Interviewer: The target is a PqqD family protein from Xanthomonadales, and the site spans several strands with neighbouring helices and loops.

Its sequence is: MTASATKITLASRVRPSASALIQPTGDEAIVLDITGERYYGLNEVGARLWALLISNPLLEDAHHRLLDEYTVTASDLERDLITIVDHLAEAGLVSVD

The starting binder is an antibody Fv: VH: QVQLVQSGAEVKKPGSSVKVSCKASGGSFRNLLISWVRQAPGQGLEWMGWIIPIFGITNYAQKFQGRVIITADESSNTAYMELNSLKSEDTAVYYCAKNDFRNFKFIYDLGDSYFDIWGQGTMVTVSS VL: DIVLTQTPLSLPVSLGDQASISCRSSQSLSSRRRKFYYHWYLQKPGQSPKLLIYKASNRASGVPDRFSGSGSGTDFTLKISRVEAEDLGVYFCSQQRGISDYTFGAGTKLELK

Folding the sequences together gives this model.
Amino acid sequence: MTASATKITLASRVRPSASALIQPTGDEAIVLDITGERYYGLNEVGARLWALLISNPLLEDAHHRLLDEYTVTASDLERDLITIVDHLAEAGLVSVD
Amino acid sequence: QVQLVQSGAEVKKPGSSVKVSCKASGGSFRNLLISWVRQAPGQGLEWMGWIIPIFGITNYAQKFQGRVIITADESSNTAYMELNSLKSEDTAVYYCAKNDFRNFKFIYDLGDSYFDIWGQGTMVTVSS
Amino acid sequence: DIVLTQTPLSLPVSLGDQASISCRSSQSLSSRRRKFYYHWYLQKPGQSPKLLIYKASNRASGVPDRFSGSGSGTDFTLKISRVEAEDLGVYFCSQQRGISDYTFGAGTKLELK
Repeated sequence: MTASATKITLASRVRPSASALIQPTGDEAIVLDITGERYYGLNEVGARLWALLISNPLLEDAHHRLLDEYTVTASDLERDLITIVDHLAEAGLVSVD
Repeated sequence: QVQLVQSGAEVKKPGSSVKVSCKASGGSFRNLLISWVRQAPGQGLEWMGWIIPIFGITNYAQKFQGRVIITADESSNTAYMELNSLKSEDTAVYYCAKNDFRNFKFIYDLGDSYFDIWGQGTMVTVSS
Repeated sequence: DIVLTQTPLSLPVSLGDQASISCRSSQSLSSRRRKFYYHWYLQKPGQSPKLLIYKASNRASGVPDRFSGSGSGTDFTLKISRVEAEDLGVYFCSQQRGISDYTFGAGTKLELK
């Protein structure tokens, strides 16, 4: 059923890890594990989500803000955000509570 | 299905430079990691560096730092590798190769790359 | 720098034989928080390398199931259950550590006796 122990929903709170460093590059970003052993690229939406979560960890609020910024249906964006967060959590880049 | 087609063979004198092109077709160029790998005659593979056009960044192997310049032109879907101050030991086949991050819409793992498609190779001969 | 040591450097076989090629990293790279994987390529005479196995055990598209990869820690193995003529060539392992550190093994030539 689920890919992780925690089911991610719009009610989830998602916090970028203190050990993850982000470097913007245009509309995208690179995230470095501060141990220097692994690097991640985020596309425009992923980078924007990261910035929103820094200031407010509630995924529902990020969903609302991104609906205002992008041409996308609410249900498609919800699915995409849950997918992004699941991948970030699997990589250890965020925590979810 | 991305395909990589490289420029033709070159014969160069020591001290000169070479610029090899690598044109991608059949898919999005921006989402690729393009690496350059060379193989001297009868030798193994040696990674030179890569470019990721979507992030506008490059990285070079230490051995080539200061002699290699890797660039990309998104309008032509072409990556370039320029190697300067050529020596006879630079005689090799030069390959471009790509990693494809298409399975991840939003996140690319840059620390675990592999080369799923390779160009046909470009022979560069450096002789006096 | 990471050194990948392949053994053997030359592997003479008869068609139908089982073949096994090893790749050893000079450093232990995997941990509870990170895994580093080996990838395998085949270069047939006069051709570019082709991806066979990625992330230790995943076959690339079009690679027959007689190829398998395995390993842990510093030691990784490529096996061919029954060698066919199209399998002859040079096999390279590779590994990435960090954004600027790609390494290839020296290669193993699979050739007829």

Designer: Every structure and binding effect here comes from computation, with no experiment behind it. H: and L: mark the binder's heavy and light chains, each numbered sequentially, and unprefixed residues are the target's. The template is the best design so far.

Interviewer: Take threonine in place of H:Phe55, tyrosine in place of H:Ile107 and phenylalanine in place of L:Gly98. In CDR-H2, H:Phe55 lies against Thr25, Glu28, Ile30 and Gly41. In CDR-H3, H:Ile107 meets Tyr40, Leu42 and His87, while L:Gly98 has no steady partner. Would the complex be more or less stable?

Designer: Less stable, by prediction. The mutant has no reliable docking position, so contacts cannot identify the responsible replacement.

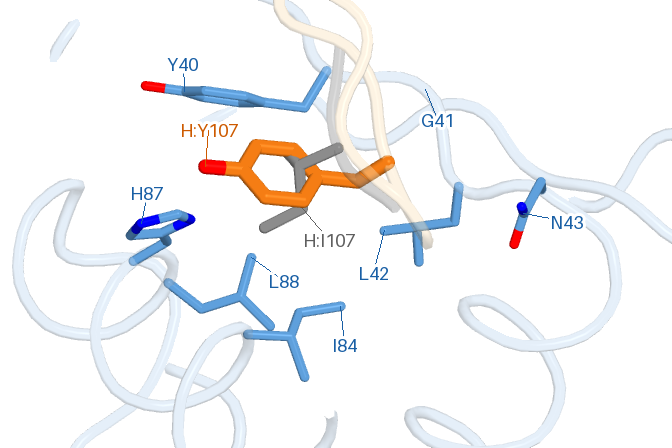
Tyrosine in place of H:Ile107 near Tyr40, Leu42 and His87, with the old side chain gray, the new orange and the target blue. These views use one predicted model apiece and draw its polar contacts as dashes; a bond that most other predictions lack is treated as absent in the text.

Interviewer: H:Arg30, in CDR-H1, only grazes Glu28. With proline in its place, do we lose affinity?

Designer: Yes, predicted affinity falls, and the binder's placement becomes uncertain. Proline may distort the loop, or the lost charge may matter.

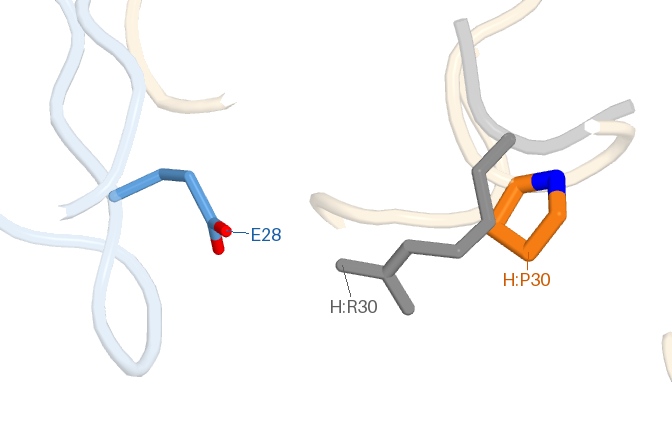
Proline in place of H:Arg30 near Glu28, overlaid on the template's pose.

Interviewer: Does arginine in place of H:Phe55, the ring against Ile30 and Gly41, sacrifice binding strength?

Designer: Yes, computed strength drops, with no dependable arrangement. Despite nearby Glu28, this patch probably prefers a ring to a flexible, charged chain.

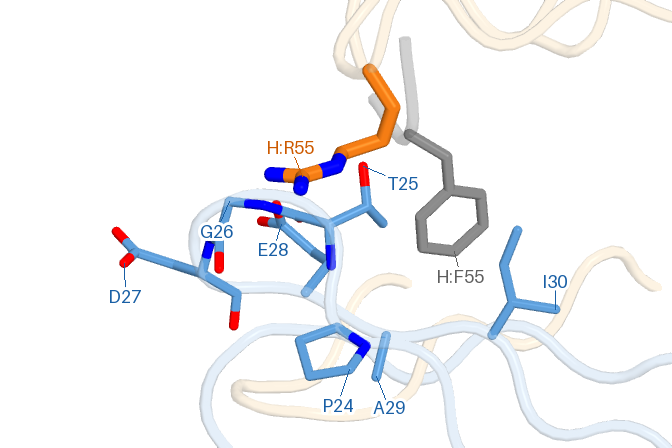
Arginine in place of H:Phe55 near Thr25, Glu28 and Ile30, overlaid on the template's pose.

Interviewer: Consider leucine in place of each of H:Ile54, H:Phe106 and H:Tyr108. The first touches Glu28, the second Asn43, Asp80 and Ile84, and the third Gly41. Is the complex more or less stable?

Designer: Less stable in the model, and its geometry is unsettled. Removing two CDR-H3 rings may cost packing, though the effects are inseparable.

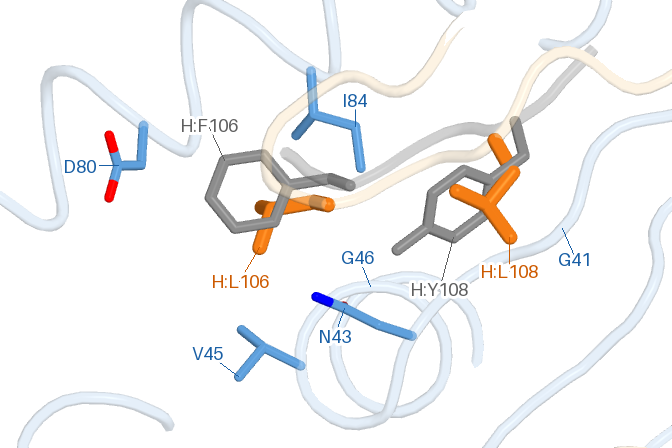
Leucine in place of H:Phe106 and H:Tyr108, near Gly41, Asn43 and Ile84.

Interviewer: In CDR-L1, L:Arg33 brushes Asp33 and Thr35, L:Arg34 rests against the like-charged Arg38, and L:Phe36 has no lasting contact. With phenylalanine, proline and leucine in their respective places, do we lose affinity?

Designer: Yes, it is expected to fall, and no clear binding mode emerges. Any relief of repulsion may be outweighed by altering the loop.

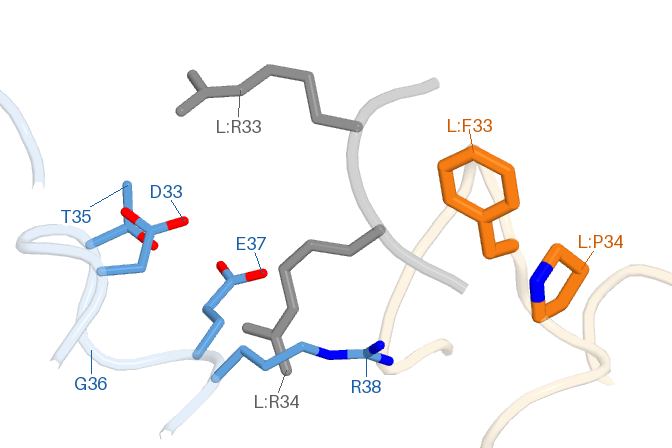
Phenylalanine in place of L:Arg33 and proline in place of L:Arg34 near Asp33 and Arg38, overlaid on the template's pose.

Interviewer: H:Asp109 forms a salt bridge with Arg38 and touches Tyr40. Does histidine in its place sacrifice strength?

Designer: Yes, predicted strength is lost, along with a trustworthy placement. Mostly neutral histidine probably cannot replace that charge pairing.

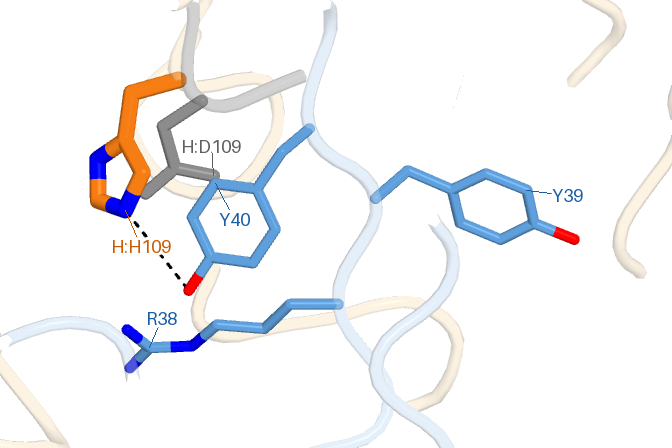
Histidine in place of H:Asp109, beside Arg38, Tyr39 and Tyr40.

Interviewer: Take isoleucine in place of H:Phe106, which meets Asn43, Asp80 and Ile84, and tyrosine in place of the unengaged L:Phe36. More or less stable?

Designer: Less stable, as computed, with uncertain docking. A smaller, branched residue may underfill the space beside Ile84, but the light-chain replacement could contribute.

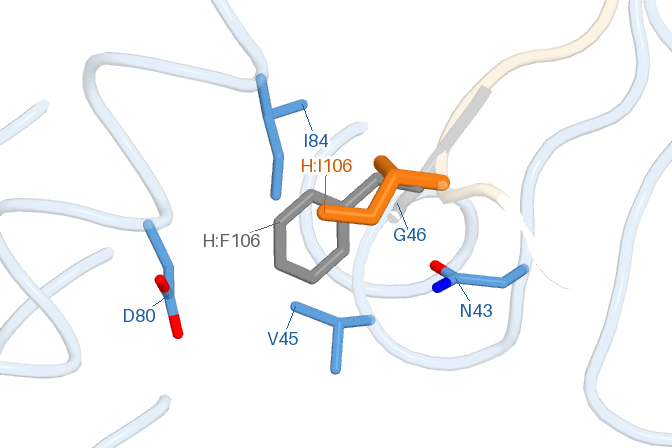
Isoleucine in place of H:Phe106, near Asn43, Asp80 and Ile84.

Interviewer: H:Phe106 also shares a backbone hydrogen bond with Asn43. With tryptophan in its place, do we lose affinity?

Designer: No, we gain predicted affinity, and this becomes the template. Tryptophan keeps the bond and the old neighbours while reaching Val45, Gly46, Leu49, Leu77 and Leu81. Its double ring probably fills a hydrophobic pocket between helices, outweighing the loss of H:Phe55's contact with Thr25 and H:Ile107's with His87.

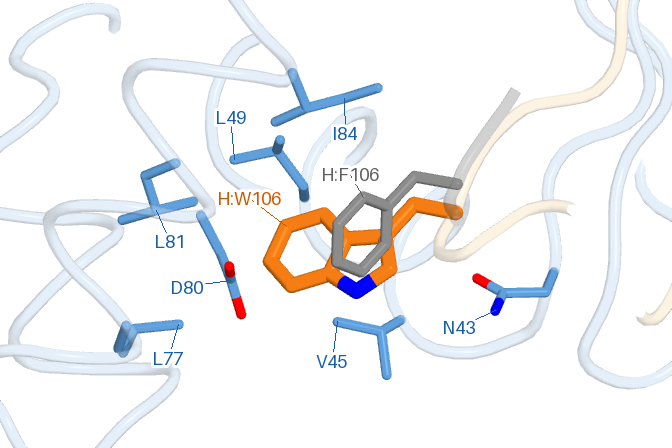
Tryptophan in place of H:Phe106, among Val45, Leu77, Leu81 and Ile84.

Interviewer: Now tyrosine in place of H:Phe55, arginine in place of H:Tyr108 and methionine in place of H:Leu110. The first touches Glu28, Ile30 and Gly41, and the others pair backbones with Gly41 and Tyr39 respectively. Is strength sacrificed?

Designer: No, modelled strength improves, and all three enter the template. H:Tyr55 hydrogen-bonds to Glu28 and regains Thr25. H:Arg108 forms a salt bridge with Glu28 and retains its backbone bond, whereas H:Met110 touches Tyr39 without one. Giving Glu28 polar partners plausibly helps, though no replacement is isolated.

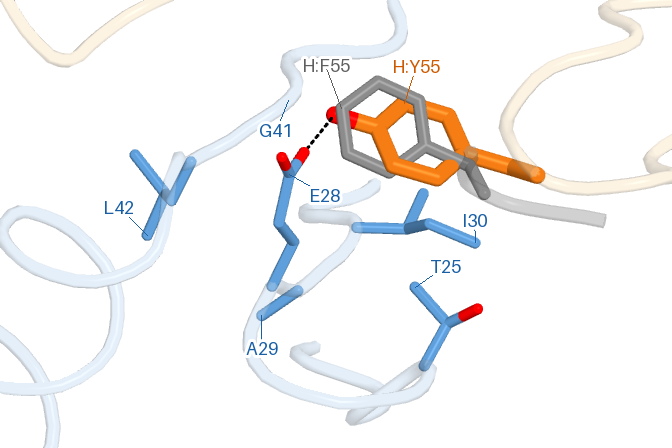
Tyrosine in place of H:Phe55, near Thr25, Glu28 and Ile30.

Interviewer: Suppose phenylalanine goes in place of H:Tyr55, Glu28's partner, tyrosine in place of H:Phe104, which touches Thr83, Ile84 and His87, and proline in place of L:Ser100, which lacks steady contacts. More or less stable?

Designer: Far less stable, by prediction. H:Phe55 loses Glu28, H:Tyr104 keeps only His87, and the proline stays unengaged. The missing hydrogen bond and reduced helix contact may both matter.

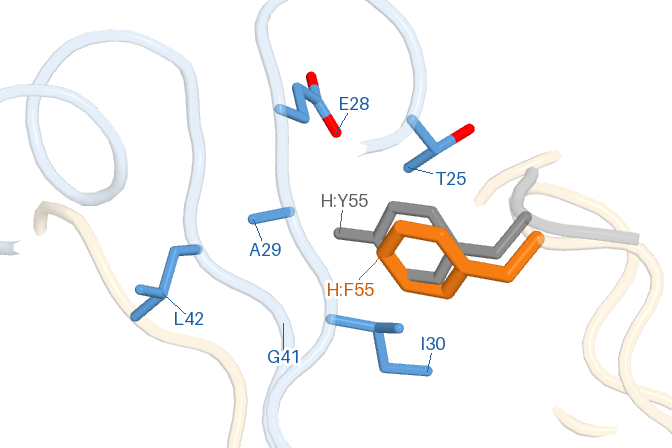
Phenylalanine in place of H:Tyr55, near Thr25, Glu28 and Ile30.

Interviewer: With histidine in place of that Glu28-bonded H:Tyr55, and phenylalanine in place of H:Ile107, now against Ile84, His87 and Leu88, do we lose affinity?

Designer: Yes, computed affinity falls. H:Phe107 adds Tyr40 and Leu93, but H:His55, while bonding to Thr25, gives up Glu28 and Gly41. Those losses may outweigh the added packing.

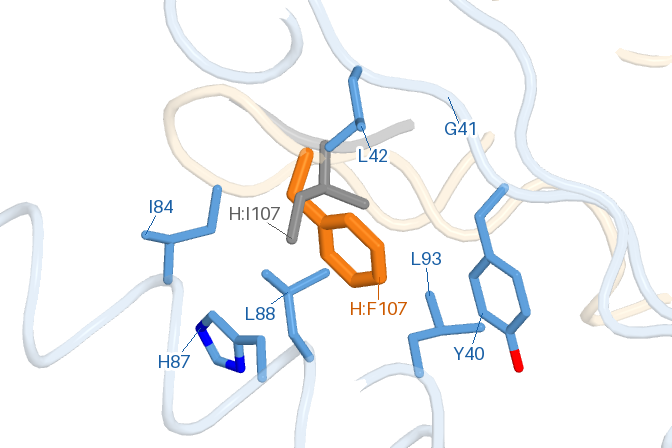
Phenylalanine in place of H:Ile107, among Tyr40, His87 and Leu93.

Interviewer: Take isoleucine in place of the pocket-filling H:Trp106, glycine in place of H:Arg108, which holds Glu28 and Gly41, and histidine in place of L:Arg33, now engaging Asp33, Thr35 and Gly92. Does that sacrifice strength?

Designer: Yes, the predicted loss is large, and the mutant has no credible placement. Shrinking the pocket residue while removing salt-bridging side chains is a likely cause.

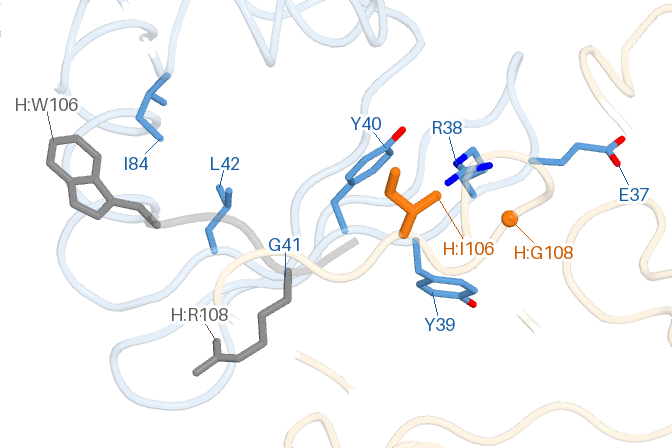
Isoleucine in place of H:Trp106 and glycine in place of H:Arg108 near Tyr40, Gly41 and Ile84, overlaid on the template's pose.

Interviewer: Pair phenylalanine in place of H:Ile107, beside Ile84, His87 and Leu88, with threonine in place of L:Ile99, which meets Leu32, Glu37, Arg38 and Tyr39 from CDR-L3. More or less stable?

Designer: Far more stable in the model, so both join the template. H:Phe107 again adds Tyr40 and Leu93. L:Thr99 keeps only Tyr39 and the backbone bond to Glu37. The ring may fill space between strand and helix, and threonine may suit its charged surroundings, but neither earns sole credit.

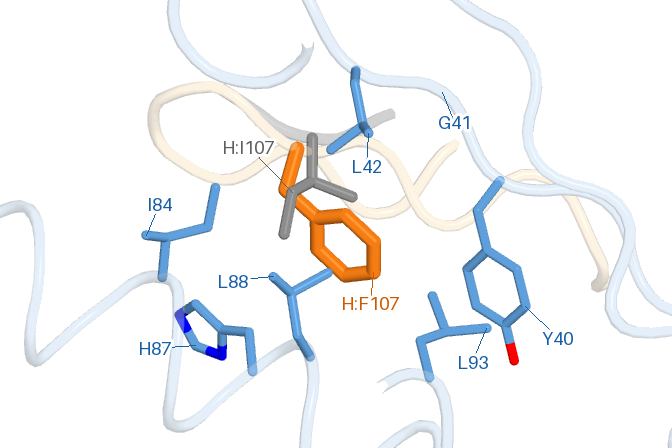
Phenylalanine in place of H:Ile107, among Tyr40, Ile84, Leu88 and Leu93.

Interviewer: Consider leucine in place of H:Phe29, methionine in place of H:Phe104 and aspartate in place of L:Lys35. Only H:Phe104 has a steady partner, His87. Do we lose affinity?

Designer: Yes, expected affinity falls. Methionine still meets His87 and the others remain unengaged, although L:Arg33 leaves Thr35. The contacts explain little here.

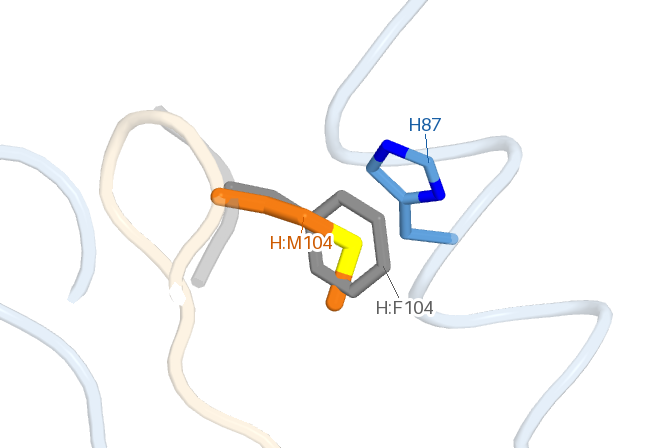
Methionine in place of H:Phe104, beside His87.

Interviewer: H:Asp112 forms a salt bridge with Arg38. Does tyrosine in its place sacrifice strength?

Designer: Yes, modelled strength declines. Tyrosine only skims Arg38, and H:Gly111's backbone bond to that residue disappears. A new hydrogen bond from L:Tyr37 to Arg38 apparently cannot compensate.

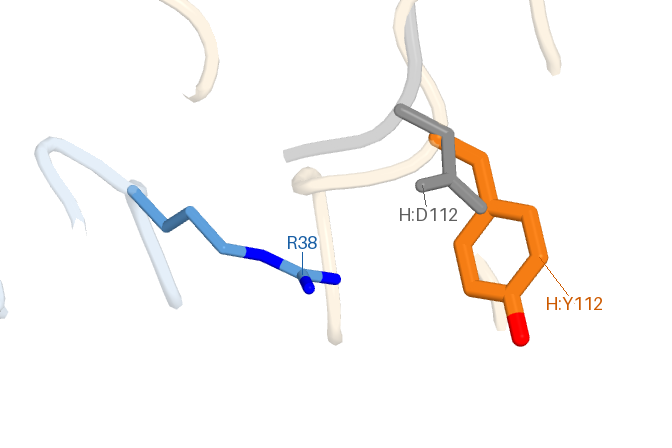
Tyrosine in place of H:Asp112, beside Arg38.

Interviewer: What about just histidine in place of H:Tyr55, which covers Thr25, Glu28, Ile30 and Gly41? More or less stable?

Designer: Far less stable, as predicted. Histidine bonds to Thr25 and touches Ile30 but loses Glu28 and Gly41, probably lacking tyrosine's reach. That suggests it also burdens the earlier mutant pairing it with H:Phe107.

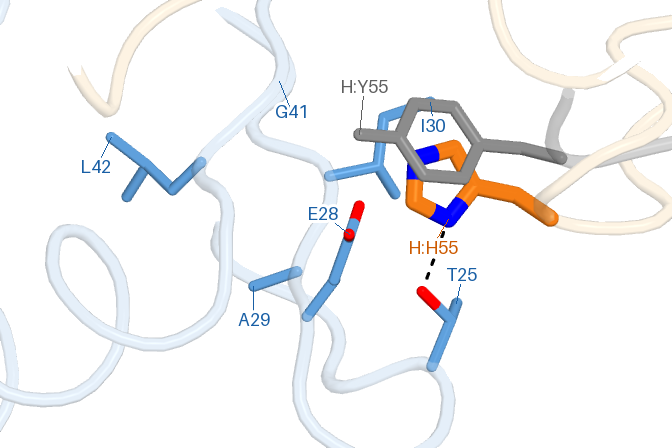
Histidine in place of H:Tyr55, near Thr25, Glu28 and Ile30.

Interviewer: With phenylalanine in place of H:Trp106, in the helical pocket, and proline in place of H:Arg108, bonded to Glu28 and Gly41, do we lose affinity?

Designer: Yes, computed affinity falls steeply, leaving no reliable arrangement. Proline has neither a charge nor a backbone amide hydrogen, so it may break both links, while phenylalanine probably fills less of the pocket.

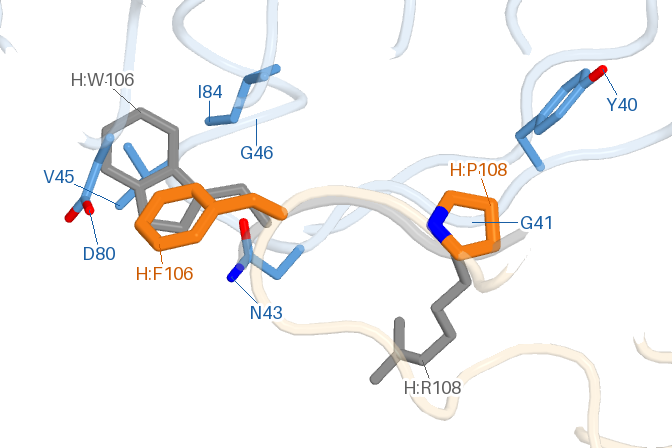
Phenylalanine in place of H:Trp106 and proline in place of H:Arg108, near Gly41, Asn43 and Ile84.

Interviewer: Which design comes out best?

Designer: The template carrying H:Tyr55, H:Trp106, H:Phe107, H:Arg108, H:Met110 and L:Thr99. It is predicted to bind far better than the start, with a confidently modelled interface.

Its sequence is: VH: QVQLVQSGAEVKKPGSSVKVSCKASGGSFRNLLISWVRQAPGQGLEWMGWIIPIYGITNYAQKFQGRVIITADESSNTAYMELNSLKSEDTAVYYCAKNDFRNFKWFRDMGDSYFDIWGQGTMVTVSS VL: DIVLTQTPLSLPVSLGDQASISCRSSQSLSSRRRKFYYHWYLQKPGQSPKLLIYKASNRASGVPDRFSGSGSGTDFTLKISRVEAEDLGVYFCSQQRGTSDYTFGAGTKLELK

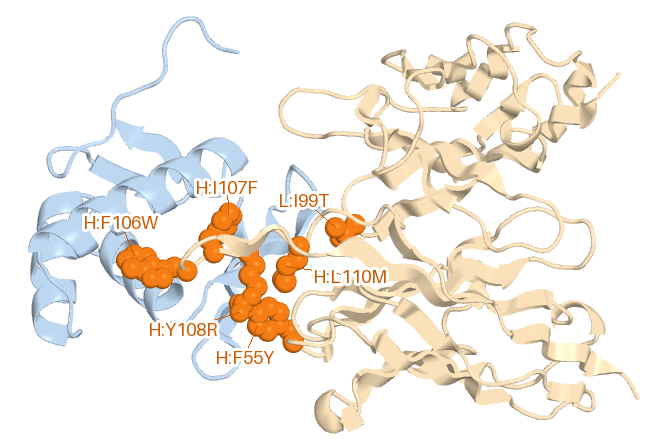
The final complex, with the target pale blue, the binder pale orange and side chains differing from the start as orange spheres.

Interviewer: What does this target want from a binder?

Designer: The predictions favor a CDR-H3 that pairs its backbone with Tyr39, Gly41 and Asn43 and sets large rings against the helices, most clearly H:Trp106. Around Glu28 they favor the hydroxyl-bearing ring of H:Tyr55, probably helped by positive H:Arg108. Opposite Arg38 they favor the negative H:Asp109 and H:Asp112. Aromatic H:Phe107 and small, polar L:Thr99 are supported as a pair.

They disfavor shrinking H:Trp106, putting histidine or arginine in place of H:Tyr55, and removing either aspartate. Every mutant introducing a loop proline also fares worse, though only proline in place of H:Arg30 appears alone.